Engineer: Which surface of the target does this minibinder cover? The target is a plasmid stabilization protein from Paracoccaceae, and the binder has 90 residues.

Target sequence: MTAVVVSPAAEADLGAIIDHYLVAAGIEVAAGFMTAWDRCMAHLEDFPASGSPRLAEPLDLSELRVWPVKGFPQLALYTESESAVILLRVLHSARDLPFALRD

Starting binder: MLSKKEREELAEEIKELVKEEAGGSSEYAEEIIELVEAAAKTGLILKLRDQFKTLYEQSKDMPEEEVNIDFPALLAKLEEKYEEAEAKKQ

The two are predicted to dock like this:
Amino acid sequence: MTAVVVSPAAEADLGAIIDHYLVAAGIEVAAGFMTAWDRCMAHLEDFPASGSPRLAEPLDLSELRVWPVKGFPQLALYTESESAVILLRVLHSARDLPFALRD
Amino acid sequence: MLSKKEREELAEEIKELVKEEAGGSSEYAEEIIELVEAAAKTGLILKLRDQFKTLYEQSKDMPEEEVNIDFPALLAKLEEKYEEAEAKKQ
Repeated sequence: MTAVVVSPAAEADLGAIIDHYLVAAGIEVAAGFMTAWDRCMAHLEDFPASGSPRLAEPLDLSELRVWPVKGFPQLALYTESESAVILLRVLHSARDLPFALRD
Repeated sequence: MLSKKEREELAEEIKELVKEEAGGSSEYAEEIIELVEAAAKTGLILKLRDQFKTLYEQSKDMPEEEVNIDFPALLAKLEEKYEEAEAKKQ
């Protein structure tokens, strides 16, 4: 299994997302997001090359891959290193991407 | 950065504090415990510190019988645990 390393920026993104769901929807939805996130991380541990490379070129980030958090609008943005998945960001697909990339 | 074992230990301590400060069995306390478990698995247990303050603010708008937790007491004890954990991190 490949280790998943959460960057400081991705940690901050996750904290903000959890707070957002707590405020907007309550504990059940926030916990649901964290459960879906756990499944996302487990998937990337097993299948690190499965994420879409479609944002690599527009963002000029070679090897960038994207995997959705199932049931939520968030995307995991990551790269694969020798022995780890490096989670760079966790972003809302419609709101957090540059305007030109929202299609 | 806390190890996986340290995160699990902190999560257990936090869960016990929630149970201790709950006046009895409550669905709300159980939901908070589930949130703590999820945070431990995802490496977010230290980030959850601010979310307890959010939960407290939200509880003020909830019926007292649904909350059934002494939140001020809980927050004070949680702050001590988080300070201990942050000291270990360094």

Analyst: It covers a helical face where the target's hydrophobic Leu14, Ile18, Leu22, Ile27, Met34 and Trp37 lie among the acidic Glu11, Asp19, Glu28 and Asp38. Binder helix 2 runs along the stretch from Ile27 to Asp38, while helix 3 mainly follows Glu11 to Leu22. All structures and effects discussed here are computed predictions, untested by experiment.

Engineer: What does Y28D+A39R do in helix 2?

Analyst: This mutant is expected to be a weaker binder, so the starting sequence remains the working design. Binder Tyr28 originally rests on target Ile27, and Ala39 grazes target Met34. The mutant cannot be placed reliably. Both mutations put charge beside hydrophobic residues, a plausible cost, but their effects cannot be separated.

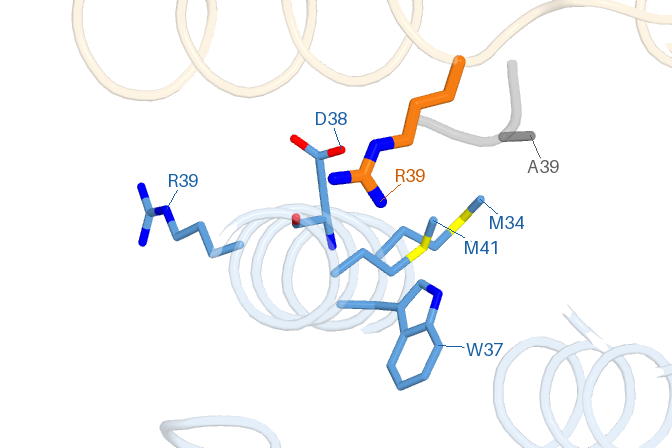
A39R laid onto the earlier pose near target Met34, Trp37 and Asp38, with the old side chain gray, the new one orange and target residues blue. Throughout, dashed lines are the polar contacts of just the one model drawn; a bond that most other predictions lack is treated as absent in the text.

Engineer: And Q58L, in helix 3?

Analyst: It is expected to be a stronger binder and becomes the working design. Binder Gln58 hydrogen-bonds to the backbone of target Leu22, whereas leucine lies against both Leu22 and Val23. Binder Ala39 also gains packing with target Met34, and Leu55 with target Leu22. Covering this nonpolar patch seems worth more than the hydrogen bond.

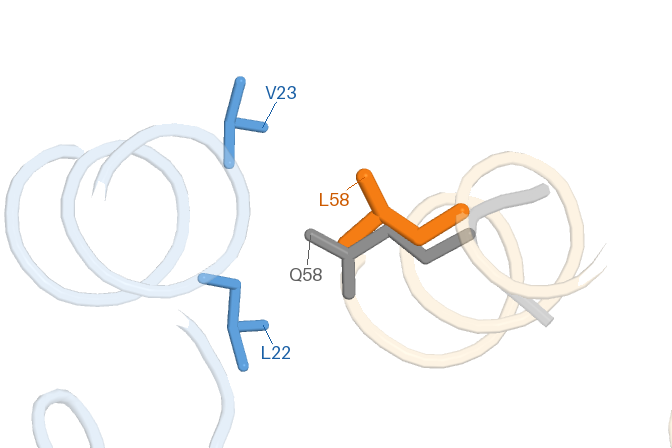
Q58L beside target Leu22 and Val23.

Engineer: How does K47A fare in the same helix?

Analyst: The mutant is expected to be a much weaker binder, and Lys47 stays. The lysine leans on target Glu11, and with alanine no dependable pose emerges. A methyl group is probably too short to cover that part of the target.

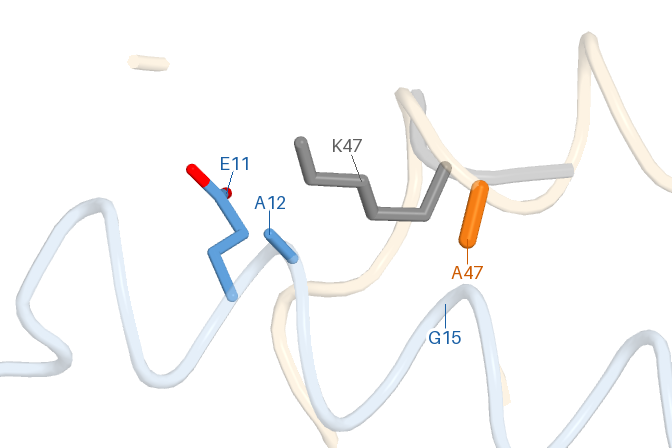
K47A with target Glu11, Ala12 and Gly15.

Engineer: What about L58F?

Analyst: A much weaker binder is expected, so Leu58 is kept. Leucine fits against target Leu22 and Val23, but phenylalanine leaves the binding mode uncertain. Both are hydrophobic, which suggests that the size or shape of the rigid ring is the difficulty.

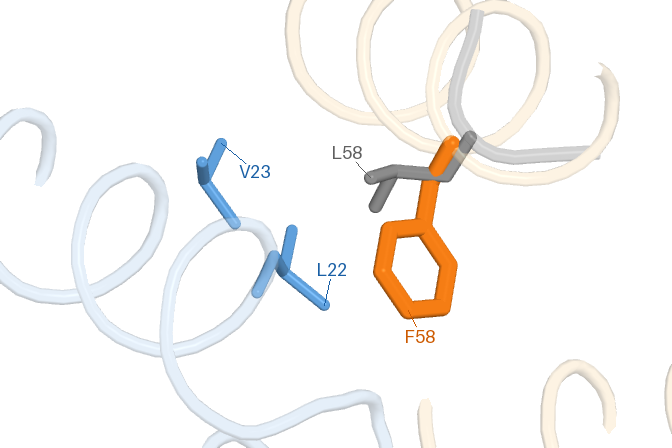
L58F next to target Leu22 and Val23.

Engineer: What comes of T42V+L48R, one mutation in each contacting helix?

Analyst: This is expected to be a much weaker binder and is dropped. Binder Thr42 sits against target Met34 and Asp38, while Leu48 only brushes Met34. The mutant has no trustworthy pose. Valine removes a hydroxyl near an acid, and arginine brings charge near methionine, so either could be responsible.

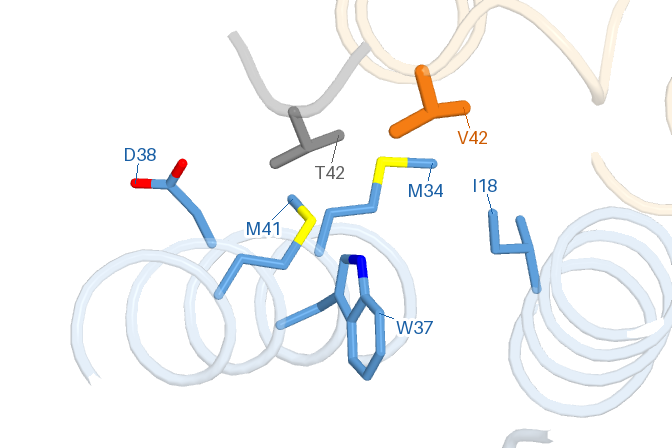
T42V laid onto the earlier pose, with target Met34, Trp37, Asp38 and Met41.

Engineer: And T42S alone?

Analyst: That mutant is expected to be a stronger binder, and it is carried forward. Binder Ser42 meets target Met34 and Asp38 just as threonine does, so the contacts do not explain the gain. Perhaps losing the methyl branch while keeping the hydroxyl eases the fit.

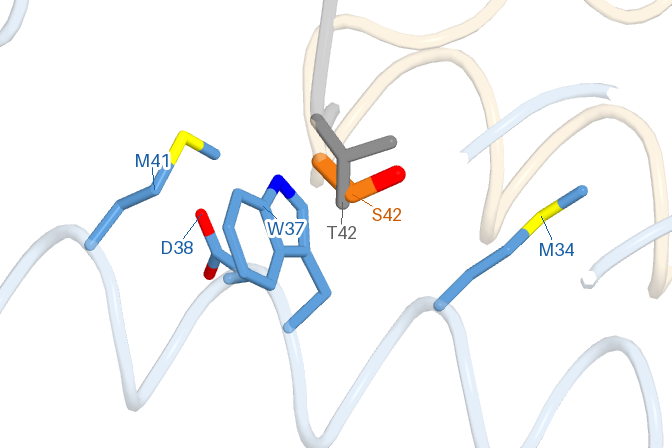
T42S among target Met34, Trp37, Asp38 and Met41.

Engineer: How does E31D+L48Y compare?

Analyst: It is expected to be a much weaker binder, and neither mutation is kept. In helix 2, Asp31 retains the glutamate's contact with target Ile27 but sits close to the like charge of target Glu28. Binder Tyr48 reaches target Ile18 and Met34, where leucine hardly makes contact. Repulsion or the ring's bulk may outweigh that added packing.

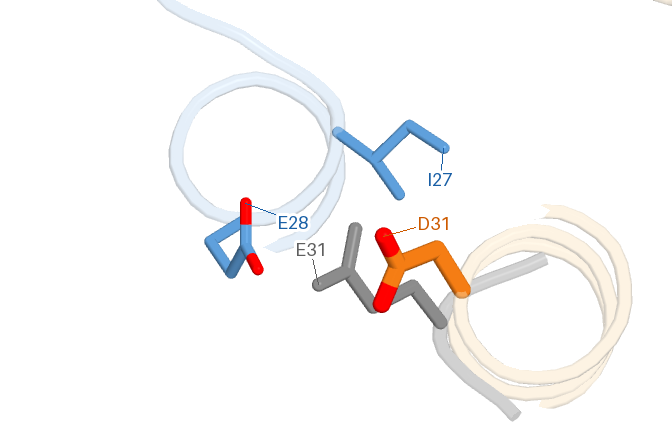
E31D near target Ile27 and Glu28.

Engineer: What happens with Q51S, in helix 3?

Analyst: A stronger binder is expected, making this the working design. Binder Gln51 hydrogen-bonds to the backbone of target Gly15 and touches Ile18 and Leu22. Serine trades those contacts for a hydrogen bond to target Asp19. A small hydroxyl side chain appears to suit the neighboring carboxylate.

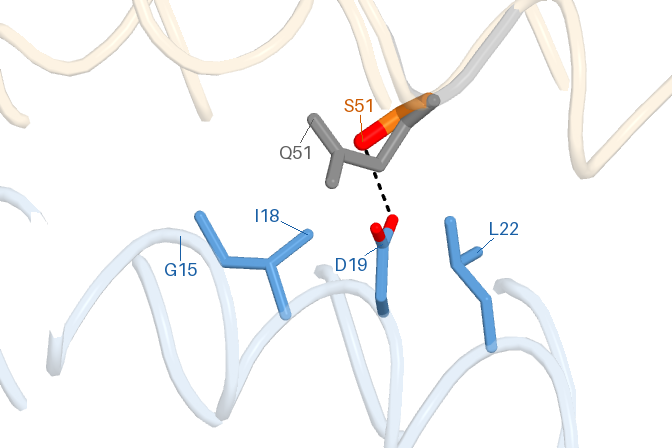
Q51S with target Gly15, Ile18, Asp19 and Leu22.

Engineer: And E31A+L55F?

Analyst: The pair is expected to give a much weaker binder and is set aside. Both binder positions still touch target Ile27, and Phe55 in helix 3 adds target Leu22. Binder Lys41 gains contact with target Asp38, but Leu44 loses target Met34 and Trp37, and Leu58 loses target Val23. The ring may shift helix 3, although E31A could also contribute.

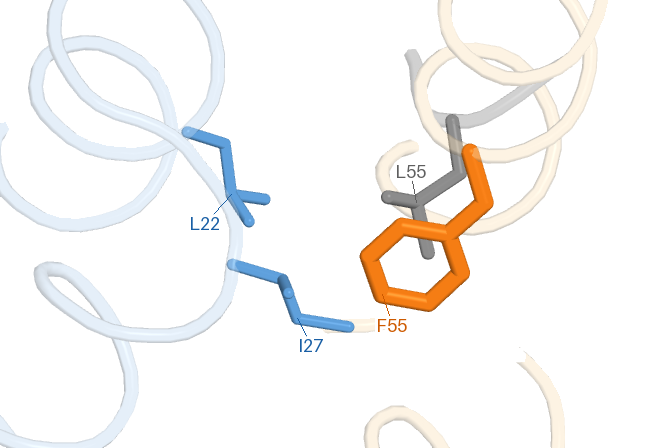
L55F beside target Leu22 and Ile27.

Engineer: What does S51L do?

Analyst: It is expected to be a weaker binder, so Ser51 stays. Leucine replaces the hydrogen bond to target Asp19 with packing against Ile18, Asp19 and Leu22. Binder Thr54 gains target Leu22, while Leu58 loses target Val23. Covering a carboxylate with a bulkier, nonpolar group probably costs more than the packing returns.

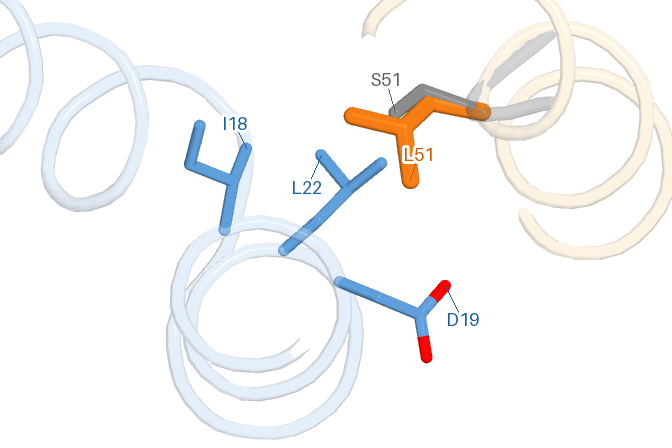
S51L with target Ile18, Asp19 and Leu22.

Engineer: What about Y82F+K89A, in helix 4?

Analyst: This mutant is expected to be a stronger binder, and both mutations join the working design. Neither position holds a steady contact with the target, before or after. Binder Lys47 gains a hydrogen bond to the backbone of target Glu11, but the contacts do not reveal how removing a distant hydroxyl and charge helps, or which matters.

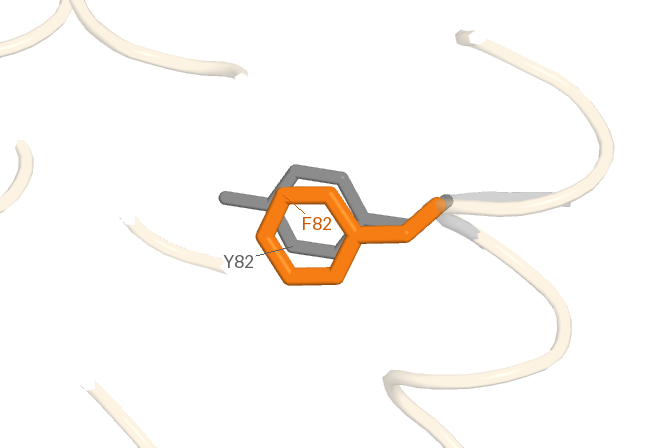
Y82F, with no target residue near enough to be drawn.

Engineer: And I33L, in helix 2?

Analyst: Binding is expected to be about the same, and Ile33 is retained. Neither side chain engages the target consistently, and exchanging these equally sized hydrophobic residues presumably disturbs little.

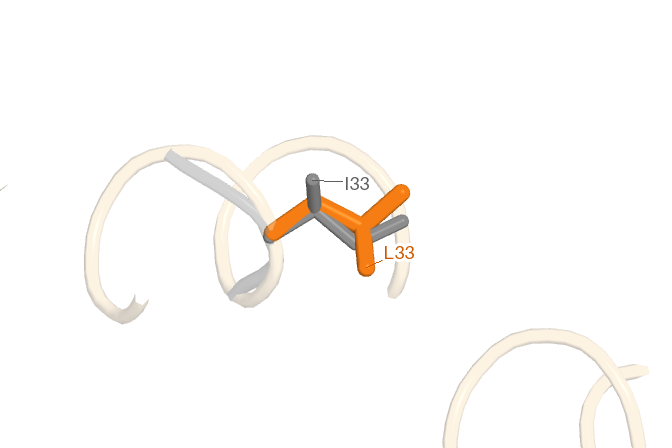
I33L, with no target residue within drawing range.

Engineer: What does S42T do in this background?

Analyst: A much weaker binder is expected, so serine remains. Both residues contact target Met34 and Asp38, again leaving the difference unexplained. Still, the swap favors serine in both directions, consistent with little room for a branched side chain.

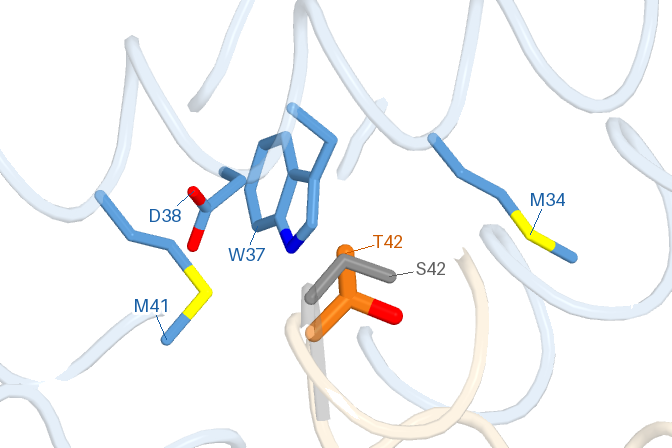
S42T near target Met34, Trp37, Asp38 and Met41.

Engineer: How about S42Q+K47E?

Analyst: It is expected to be a much weaker binder and is not adopted. In the working design, Ser42 meets target Met34 and Asp38, and Lys47 spans target Glu11, Gly15 and Ile18, hydrogen-bonding to the Glu11 backbone. The mutant's placement is unresolved. Glutamine may be too large, glutamate may repel Glu11, or both.

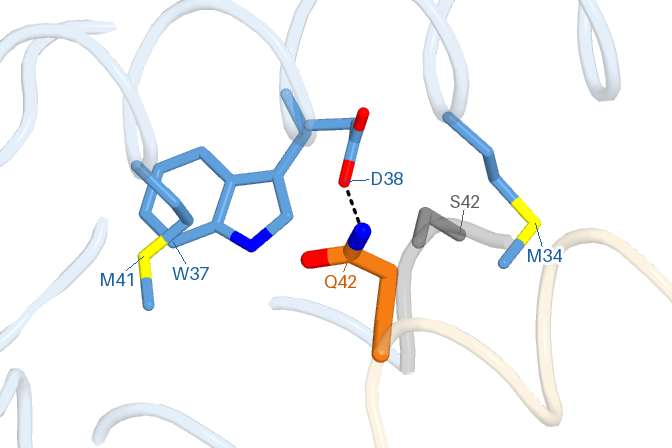
S42Q with target Met34, Trp37, Asp38 and Met41.

Engineer: What follows from T54I, in helix 3?

Analyst: The mutant is expected to be a comparable binder, and Thr54 stays. Threonine hydrogen-bonds to target Asp19, while isoleucine merely rests against it. Binder Ser51 regains its own bond to Asp19, possibly compensating. Binder Lys47 loses its backbone bond to target Glu11, and Leu58 its contact with target Val23.

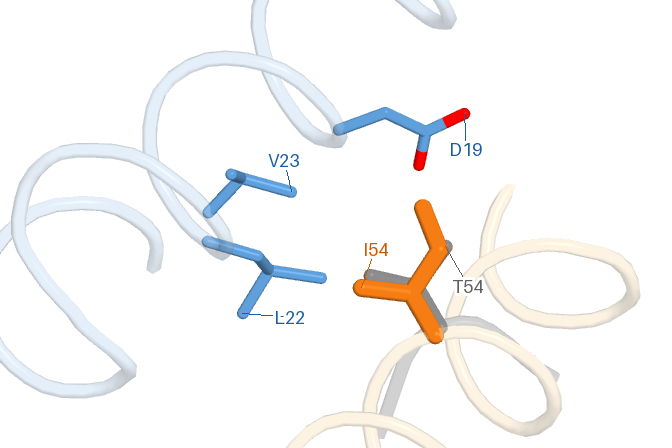
T54I beside target Asp19, Leu22 and Val23.

Engineer: And A39G?

Analyst: Expected binding is essentially unchanged, so the working design keeps Ala39. Alanine touches target Met34, which glycine scarcely reaches. Binder Leu48 picks up contact with Met34, perhaps offsetting the missing methyl, while Lys47 loses its hydrogen bond to target Glu11.

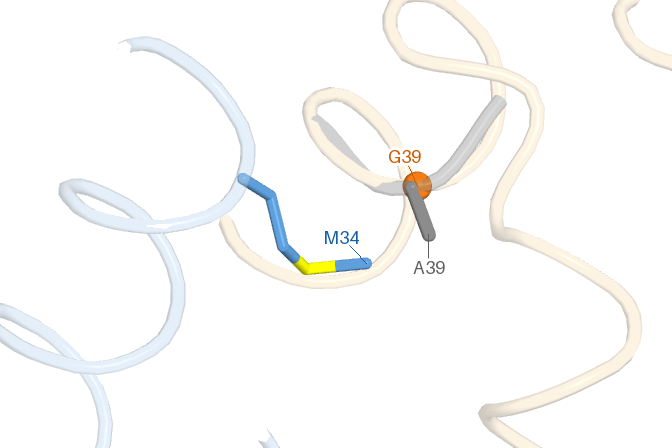
A39G next to target Met34.

Engineer: What does L44Y do, early in helix 3?

Analyst: It is expected to be a much weaker binder, and leucine is kept. Binder Leu44 nestles among target Leu14, Ile18, Met34 and Trp37. Tyrosine holds only Leu14 and Met34, and binder Lys47 loses both its bond and its packing with target Glu11. The larger, polar-tipped ring likely fits this hydrophobic cluster poorly.

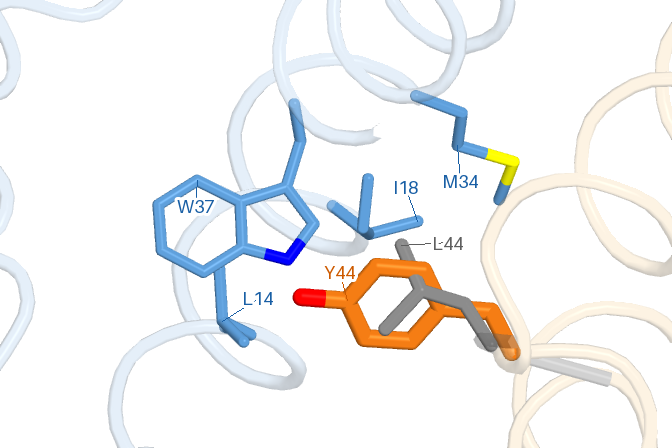
L44Y among target Leu14, Ile18, Met34 and Trp37.

Engineer: How does A29Q+K47L fare?

Analyst: This mutant is expected to be a stronger binder and becomes the working design. Binder Leu47 gives up the lysine's backbone hydrogen bond, keeps packing with target Glu11, Gly15 and Ile18, and adds Leu14. Binder Glu31 also gains contact with target Glu28, and Thr54 with target Leu22. Position 29, in helix 2, has no lasting target contact either way. Leucine's nonpolar coverage is a plausible explanation, but neither mutation appears alone.

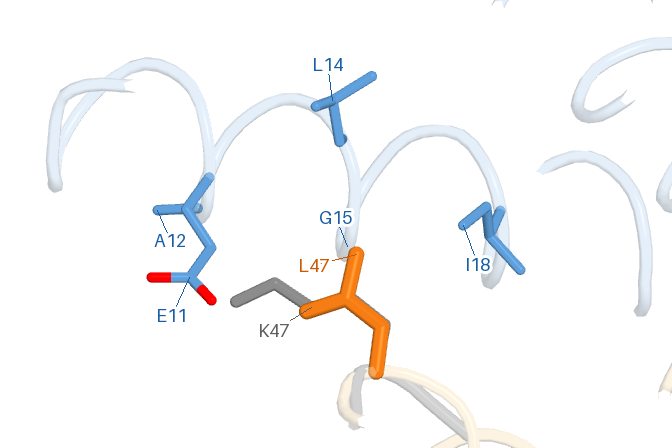
K47L with target Glu11, Leu14, Gly15 and Ile18.

Engineer: Which design comes out best overall?

Analyst: The one carrying A29Q+T42S+K47L+Q51S+Q58L+Y82F+K89A. It is expected to be a much stronger binder than the start, and its interface is predicted with confidence.

Final binder: MLSKKEREELAEEIKELVKEEAGGSSEYQEEIIELVEAAAKSGLILLLRDSFKTLYELSKDMPEEEVNIDFPALLAKLEEKFEEAEAKAQ

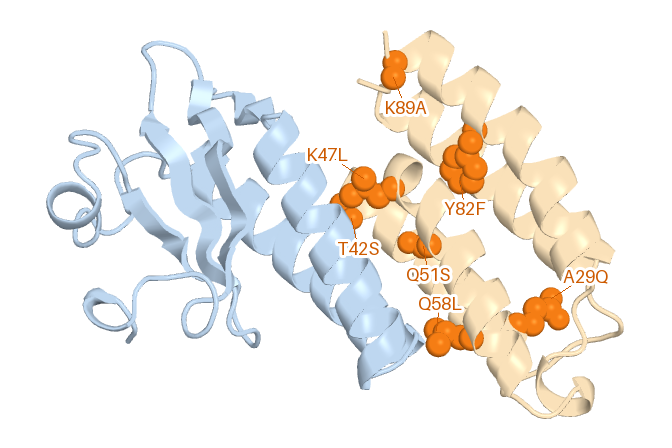
The whole final complex, with the target pale blue, the binder pale orange and side chains that differ from the start as orange spheres.

Engineer: So what does this target want from a binder?

Analyst: The predictions favor leucines along binder helix 3: Leu44 against target Met34 and Trp37, Leu47 across target Leu14 and Ile18, Leu55 on target Ile27, and Leu58 on target Leu22 and Val23. From helix 2, Tyr28, Leu35 and Ala38 cover the target between Ile27 and Met34.

Near the target's acids, they favor small polar residues at binder positions 42 and 51. Serine does best at both, although Ser51's bond to target Asp19 comes and goes and is absent from the final model. There, binder Thr54 bonds to Asp19, though isoleucine is tolerated in its place, and Lys41 forms a salt bridge with target Asp38.

The predictions disfavor aromatic rings at binder positions 44 and 58, threonine at 42, alanine at 47 and leucine at 51. Rings at 48 and 55, charges beside the hydrophobic patches, and an acid facing target Glu11 also look unfavorable, though that evidence comes only from paired mutations.